# Tuning a minibinder against a thioredoxin-like protein

The target is a thioredoxin-like protein from Flavobacteriaceae.

Target sequence: MKKTFLFLLLIFTTVITAQESDLNWLTDFEEAKQIAKDSKKPILMYFTGSDWCAPCIMLQEDFFSTIKFKKQSQNVVLLKVDIPRRVDVISKEQLKANKKLLGKYNKEGGFPNIIALNHKGKVLDSQGSYSASLRDPDRYFSFVSKVIDDY

Starting binder: GIEEQKKEFGEFSIEQMRRLLSKIIKEEKDPQKLVNIFAELLKKIKDPDDYARIIAFIDAFLGQEYPEKTEEFEKKIQ

Computed backbone of the complex, before any changes:
Amino acid sequence: MKKTFLFLLLIFTTVITAQESDLNWLTDFEEAKQIAKDSKKPILMYFTGSDWCAPCIMLQEDFFSTIKFKKQSQNVVLLKVDIPRRVDVISKEQLKANKKLLGKYNKEGGFPNIIALNHKGKVLDSQGSYSASLRDPDRYFSFVSKVIDDY
Amino acid sequence: GIEEQKKEFGEFSIEQMRRLLSKIIKEEKDPQKLVNIFAELLKKIKDPDDYARIIAFIDAFLGQEYPEKTEEFEKKIQ
């Protein structure tokens, strides 16, 4: 009776945590591709400069941190590709991998930039730039809706 | 020409900086010379946001064309 009740609590907690936790940002592209394949979801590959990119920080506040995006994010696999200037933000191995993705998927070096991919790494669409003066995230909400709807 | 534009690089807009770098990349095929040129041009940039964006542009280029130079470039600009 006590063990059966604890088992039901663990199942319930796991479901709640998986559905309602903070955004699940992955950092490994091969893992993201495998999860995208298994879940039949597109990947949103987000290029950011966490310690220098002011428009990226504003987009985090205006878009990624919103309840609206949290709901949308249930239908995508999130991959963060951070290119910080400080050496203590991510490991050297992670930075090397991220710069390789930068060269392949973000050739112009735009920040912020979101690349939508399928599970094979094929580019489906992209959304870049964010105006620090306008601070209007509607293009990003629409972009994600379109990627999900077309998938 | 290119040599005069390099002297004025720090006064360029981000768009002008990207255009000059693209022109230099098309004309110079020695990756060691490119890394040295990039490092010298970066020293001229005063705006921290422009500095980081130009580093990101160079990193995208090196990561695609000369991945073996990315670590050397990173060390040069630290």

Every structure and binding effect described here is computed rather than measured.

## Helix 4 and its flanks

When Tyr51 to Leu is introduced into the starting binder, our first baseline, predicted binding is essentially unchanged. Neither side chain makes a lasting contact with the target from this spot on helix 4, which probably explains the indifference. Tyr51 stays.

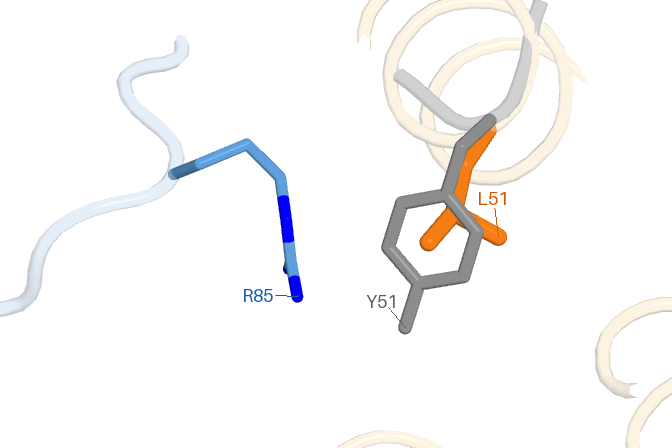
Tyr51 to Leu near target Arg85, with the old side chain gray, the new one orange and target residues blue. The close-ups each come from a single predicted structure, whose polar contacts are dashed; some don't hold up in repeat predictions, and the text doesn't count them.

According to the structural model, Gln64 to Arg greatly increases binding. Both residues lie against target Gly103 and Lys107, but arginine adds a hydrogen bond to the Lys107 backbone. Its long reach and hydrogen-donating tip seem well suited to this target loop. Elsewhere, binder Arg18 gains a hydrogen bond to the backbone of target Glu108, while binder Ala60 slips off Lys107. This variant becomes the baseline.

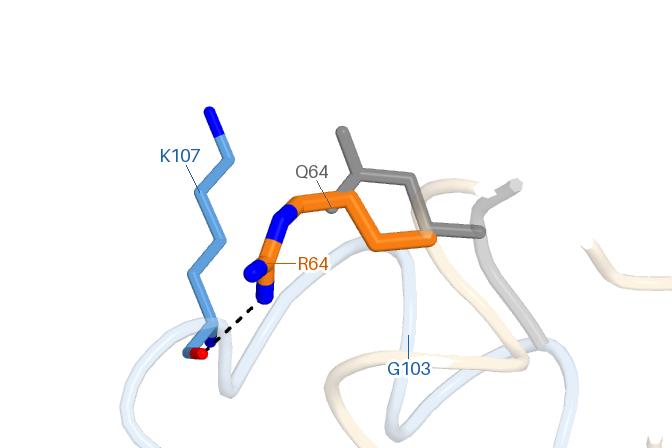
Gln64 to Arg beside target Gly103 and Lys107.

If I had to sum up the prediction for Ile55 to Leu in a word, it'd be worse, and by a lot. Isoleucine, on helix 4, rests against target Arg85. Leucine finds no stable partner, and the salt bridge from binder Glu74 to Arg85 also goes. The two side chains are isomers, so I suspect shape matters here more than greasiness. We keep Ile55.

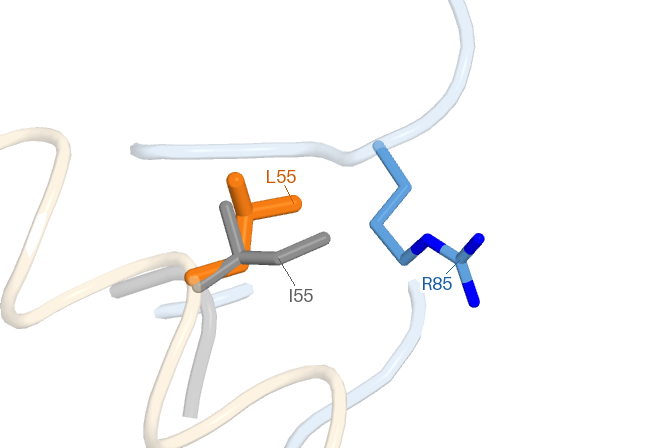
Ile55 to Leu next to target Arg85.

## Helix 5 opposite target Arg85 and Lys99

Against the baseline, the Glu74 to Gln variant loses on predicted affinity. Glutamate forms salt bridges with target Arg85 and Lys99. Glutamine stays busy on the target, hydrogen bonding to Lys99 and the backbone of Pro84 and Arg85, and touching Arg85 and Leu95. Neutral contacts apparently cannot replace the charge, although binder Arg18 and Arg64 also lose their bonds to the backbone of target Glu108 and Lys107. The mutation is dropped.

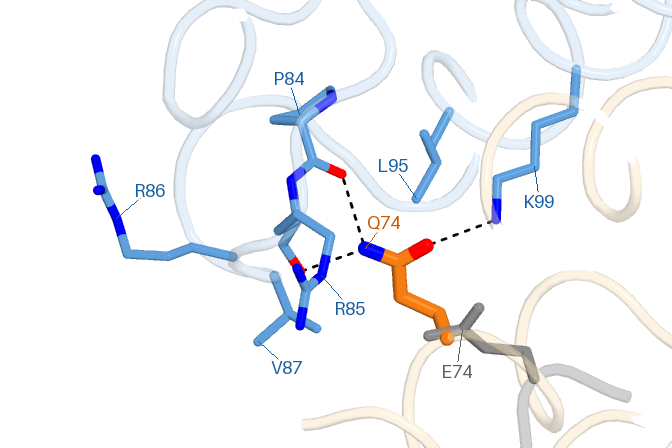
Glu74 to Gln among target Pro84, Arg85, Leu95 and Lys99.

## Facing target Trp52 and the Lys107 to Phe111 loop

With Arg18 to His, Phe57 to Arg and Ala60 to Tyr together, modelled affinity probably sinks far below the baseline. Beforehand, Arg18 on helix 2 bonds to the backbone of target Glu108 and Gly109, Phe57 grazes those residues, and Ala60 sits against target Leu102. The variant has no reliable bound arrangement. Tyrosine may be too large for alanine's place, but no single mutation can be blamed, and none is kept.

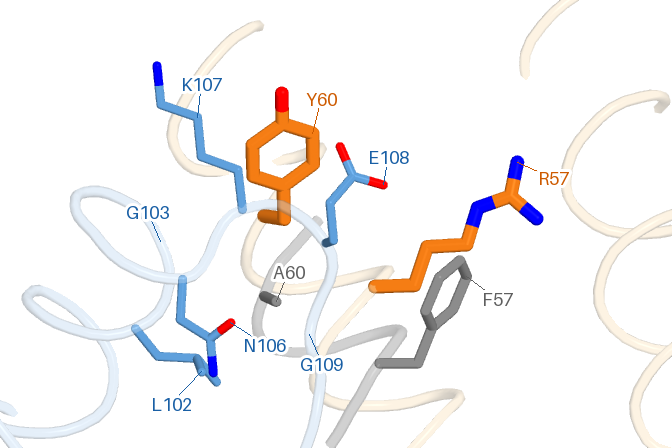
Ala60 to Tyr and Phe57 to Arg near target Leu102, Lys107, Glu108 and Gly109.

When Arg18 to His, Asp49 to Leu and Ala56 to Val enter the baseline, predicted binding is severely weakened. Ala56 normally nestles against target Trp52 and Phe111, Asp49 skims Trp52, and Arg18 holds the loop backbone. The model cannot place this variant with confidence. Valine might crowd the aromatic rings, though the other mutations could equally be responsible. All are discarded.

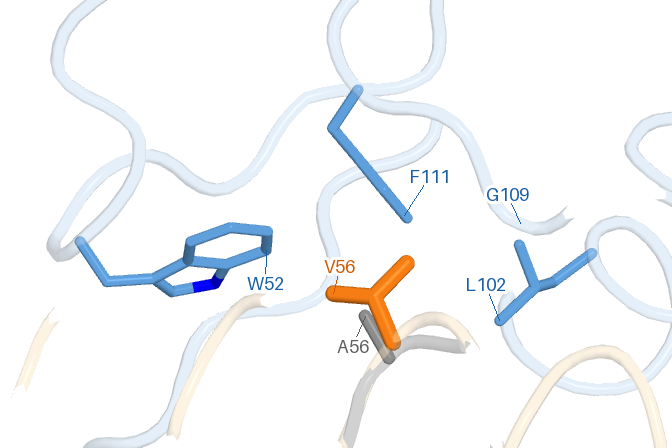
Ala56 to Val, laid onto the baseline pose, with target Trp52, Leu102, Gly109 and Phe111.

In the model, combining Phe57 to Tyr, Arg64 to Gln and Glu71 to Gln sharply decreases binding. In the baseline, Phe57 only brushes the target loop and Glu71 only brushes target Lys96, whereas Arg64 bonds to the backbone of target Lys107. No convincing complex emerges afterwards. Undoing the helpful arginine is the natural suspect, but it is not isolated here. The baseline stands.

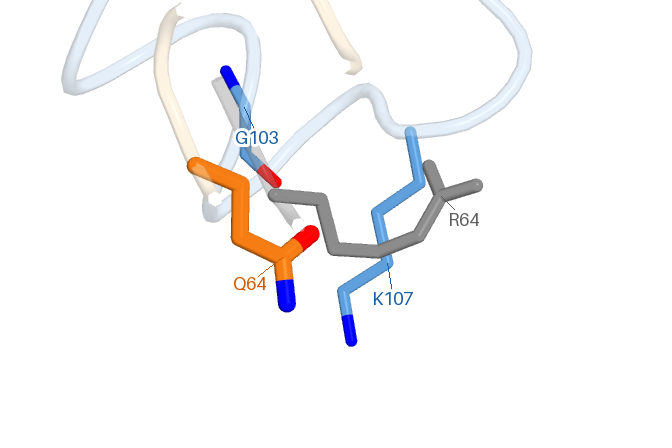
Arg64 to Gln with target Gly103 and Lys107.

My one-word summary of the prediction for Ala56 to Gly is worse. Without its methyl group, the residue loses its packing against target Trp52 and Phe111 and makes only glancing contacts. Binder Arg64 also shifts its hydrogen bond from target Lys107 to Gly103. The methyl likely fills a small hydrophobic space, and glycine may loosen helix 4 as well. Ala56 remains.

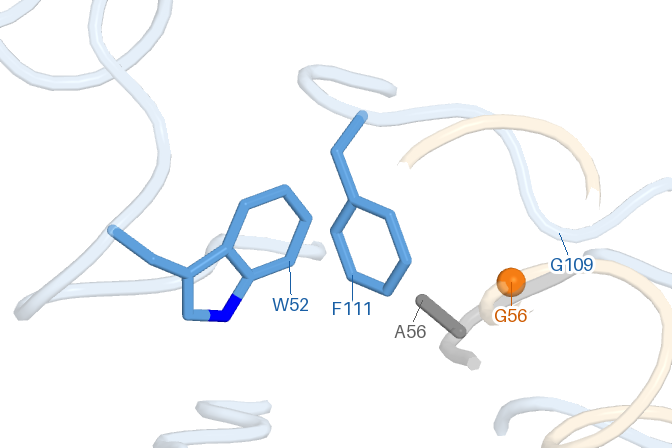
Ala56 to Gly facing target Trp52, Gly109 and Phe111.

## Target Lys99 and the surrounding surface

Set against the baseline, the Glu74 to Arg variant loses heavily on computed affinity. An acid that paired with target Arg85 and Lys99 becomes another positive charge, and the binder no longer docks convincingly. Repulsion is the simplest reading, consistent with the milder loss for neutral glutamine. The mutation is rejected.

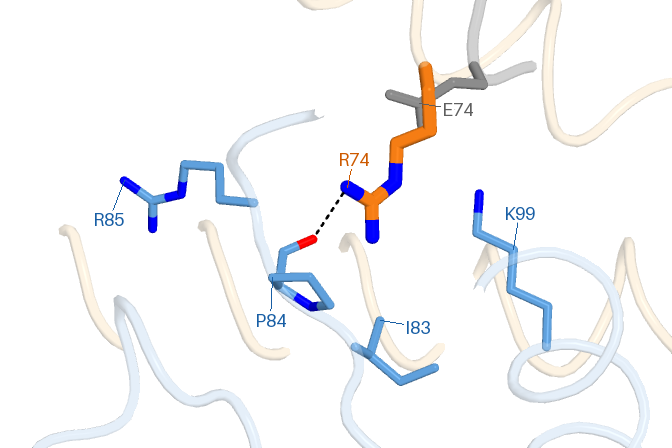
Glu74 to Arg with target Ile83, Pro84, Arg85 and Lys99.

The Asp59 to Asn variant's affinity is expected to fall far below the baseline. Aspartate, on helix 4, lies against target Lys99 and forms a salt bridge with it. With asparagine, the model finds no dependable binding mode. The two are nearly the same size, which points to the charge as the essential feature. Asp59 stays.

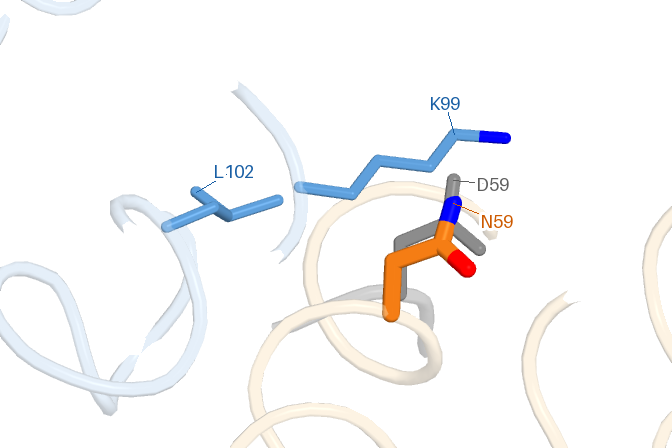
Asp59 to Asn beside target Lys99 and Leu102.

When Asp49 to Leu, Arg53 to Tyr and Arg64 to Lys are introduced together, predicted binding is much weaker. Baseline Arg53 leans on target Trp52 and bonds to the backbone of target Phe111, Arg64 bonds to that of Lys107, and Asp49 hardly reaches Trp52. The variant's placement is uncertain. Losing both arginines plausibly costs those backbone bonds, but the effects cannot be separated. Nothing carries forward.

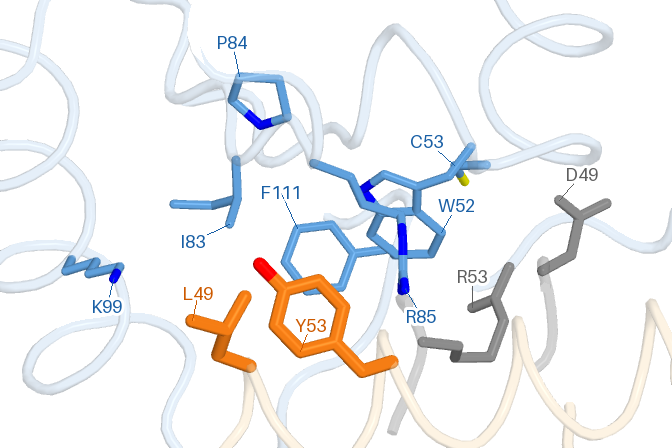
Arg53 to Tyr and Asp49 to Leu near target Trp52, Cys53, Arg85 and Phe111.

According to the model, Asp59 to Met greatly decreases binding. Methionine could in principle lie along the stem of target Lys99, but it cannot replace the salt bridge, and no trustworthy complex results. As with asparagine, the missing charge is the likely cause, and the aspartate is retained.

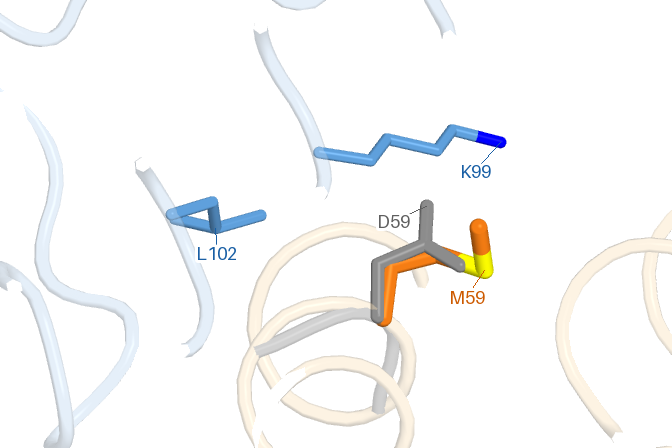
Asp59 to Met, laid onto the baseline pose, with target Lys99 and Leu102.

In a word, the prediction for Glu74 to Asp is better. The shorter acid keeps the salt bridge to target Lys99 and gives up the one to Arg85, so that pairing looks dispensable. New packing appears between binder Ala60 and target Lys107, binder Pro67 and target Lys100, and binder Thr70 and target Lys99. My guess is that helix 5 settles closer while keeping its charge. This is the new baseline.

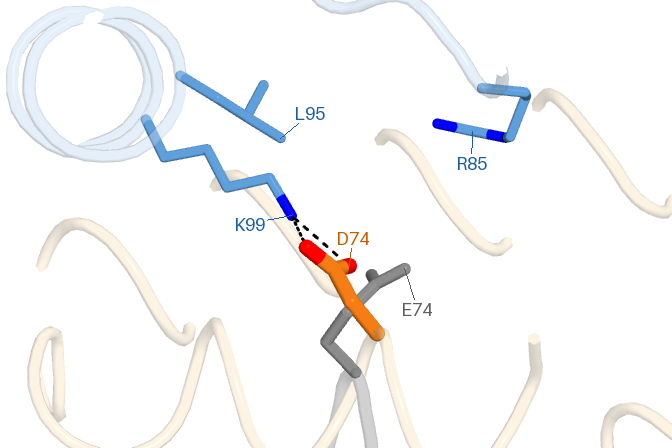
Glu74 to Asp with target Arg85, Leu95 and Lys99.

Against that baseline, the variant with Ala52 to Leu, Asp59 to Asn and Ala60 to Arg loses badly on predicted affinity. Binder Ala52 ordinarily touches target Trp52, Ala60 touches target Leu102 and Lys107, and Asp59 now bridges target Arg85 and Lys99. The variant has no credible docking. Asn59 was very damaging alone, so we learn little about enlarging the alanines. The set is dropped.

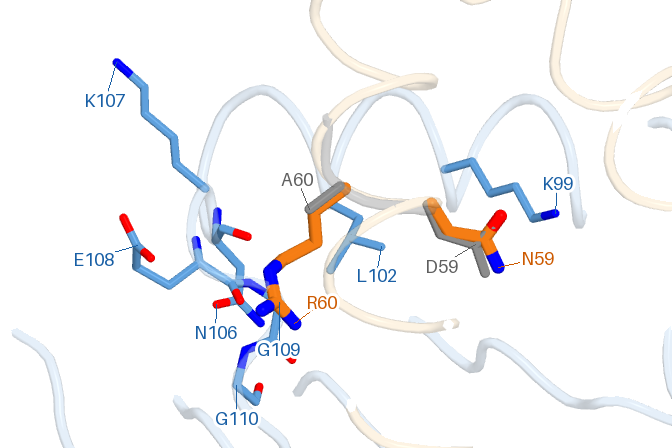
Ala60 to Arg and Asp59 to Asn, laid onto the baseline pose, near target Lys99, Leu102 and Lys107.

## Helix 2 and the rim

With Ser22 to Arg, Asp47 to Asn and Asp49 to Asn, modelled affinity probably rises above the baseline. Ser22, on helix 2, has no regular partner, whereas arginine reaches target Glu108 to form a salt bridge. Binder positions 47 and 49 make no persistent contact before or after. The bridge is the visible explanation, but removing two negative charges may contribute too. All three mutations join the baseline.

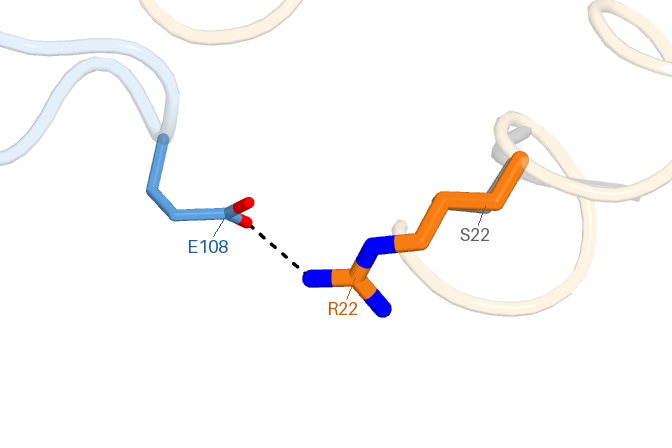
Ser22 to Arg with target Glu108.

When Phe12 to Leu, Arg18 to Lys and Gly63 to Glu are added, predicted binding is about the same. Position 12 stays clear of the target. Arg18 has no steady contact in this baseline, and lysine only grazes target Glu108 and Gly109. Glu63 lies against target Lys99, which glycine merely brushed. Packing grows around target Trp52 and Arg85 but is lost at binder Ala60, Pro67 and Thr70, so the changes may cancel. The baseline is unchanged.

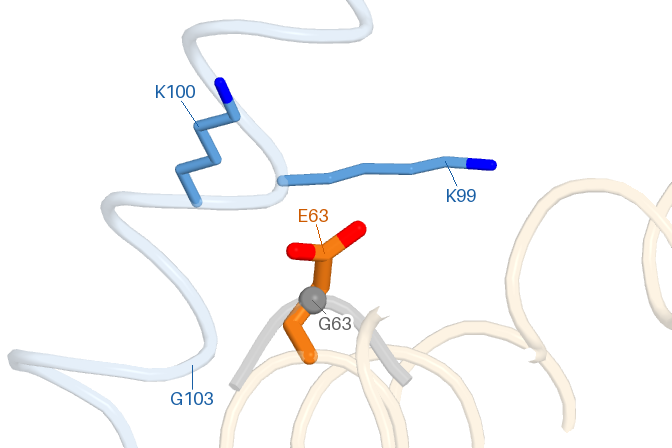
Gly63 to Glu near target Lys99, Lys100 and Gly103.

## The whole interface

The best design carries Ser22 to Arg, Asp47 to Asn, Asp49 to Asn, Gln64 to Arg and Glu74 to Asp. It is predicted to bind far better than the start, with a confidently modelled interface.

Final binder: GIEEQKKEFGEFSIEQMRRLLRKIIKEEKDPQKLVNIFAELLKKIKNPNDYARIIAFIDAFLGREYPEKTEEFDKKIQ

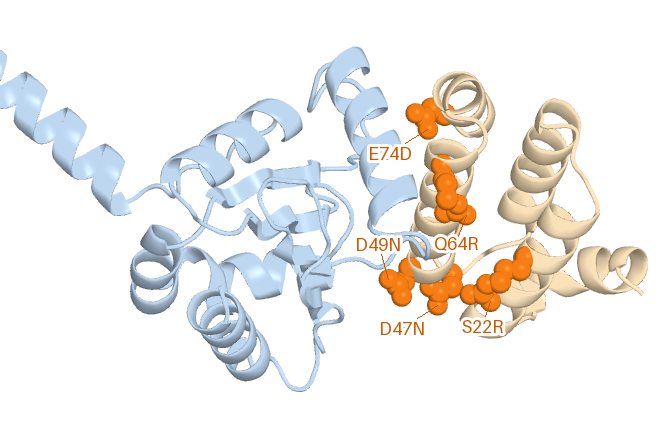
The final complex, with the target pale blue, the binder pale orange and side chains that differ from the start as orange spheres.

The predictions favor a binder that presents two acids to target Lys99: aspartate at 59 and, in preference to glutamate, at 74. They favor arginine at 64, able to hydrogen bond to the target backbone around Gly103 and Lys107. Arginine at 22, opposite target Glu108, also looks useful, though it is supported only alongside Asn47 and Asn49.

Along helix 4, the preference is for close fit, with isoleucine at 55 against target Arg85 and alanine at 56 against target Trp52 and Phe111. Binder Ala52, Arg53 and Ala60 seem worth preserving, although they change only in combined variants. The predictions argue against neutralizing either acid, placing a positive charge at 74, substituting leucine at 55, or trimming 56 to glycine.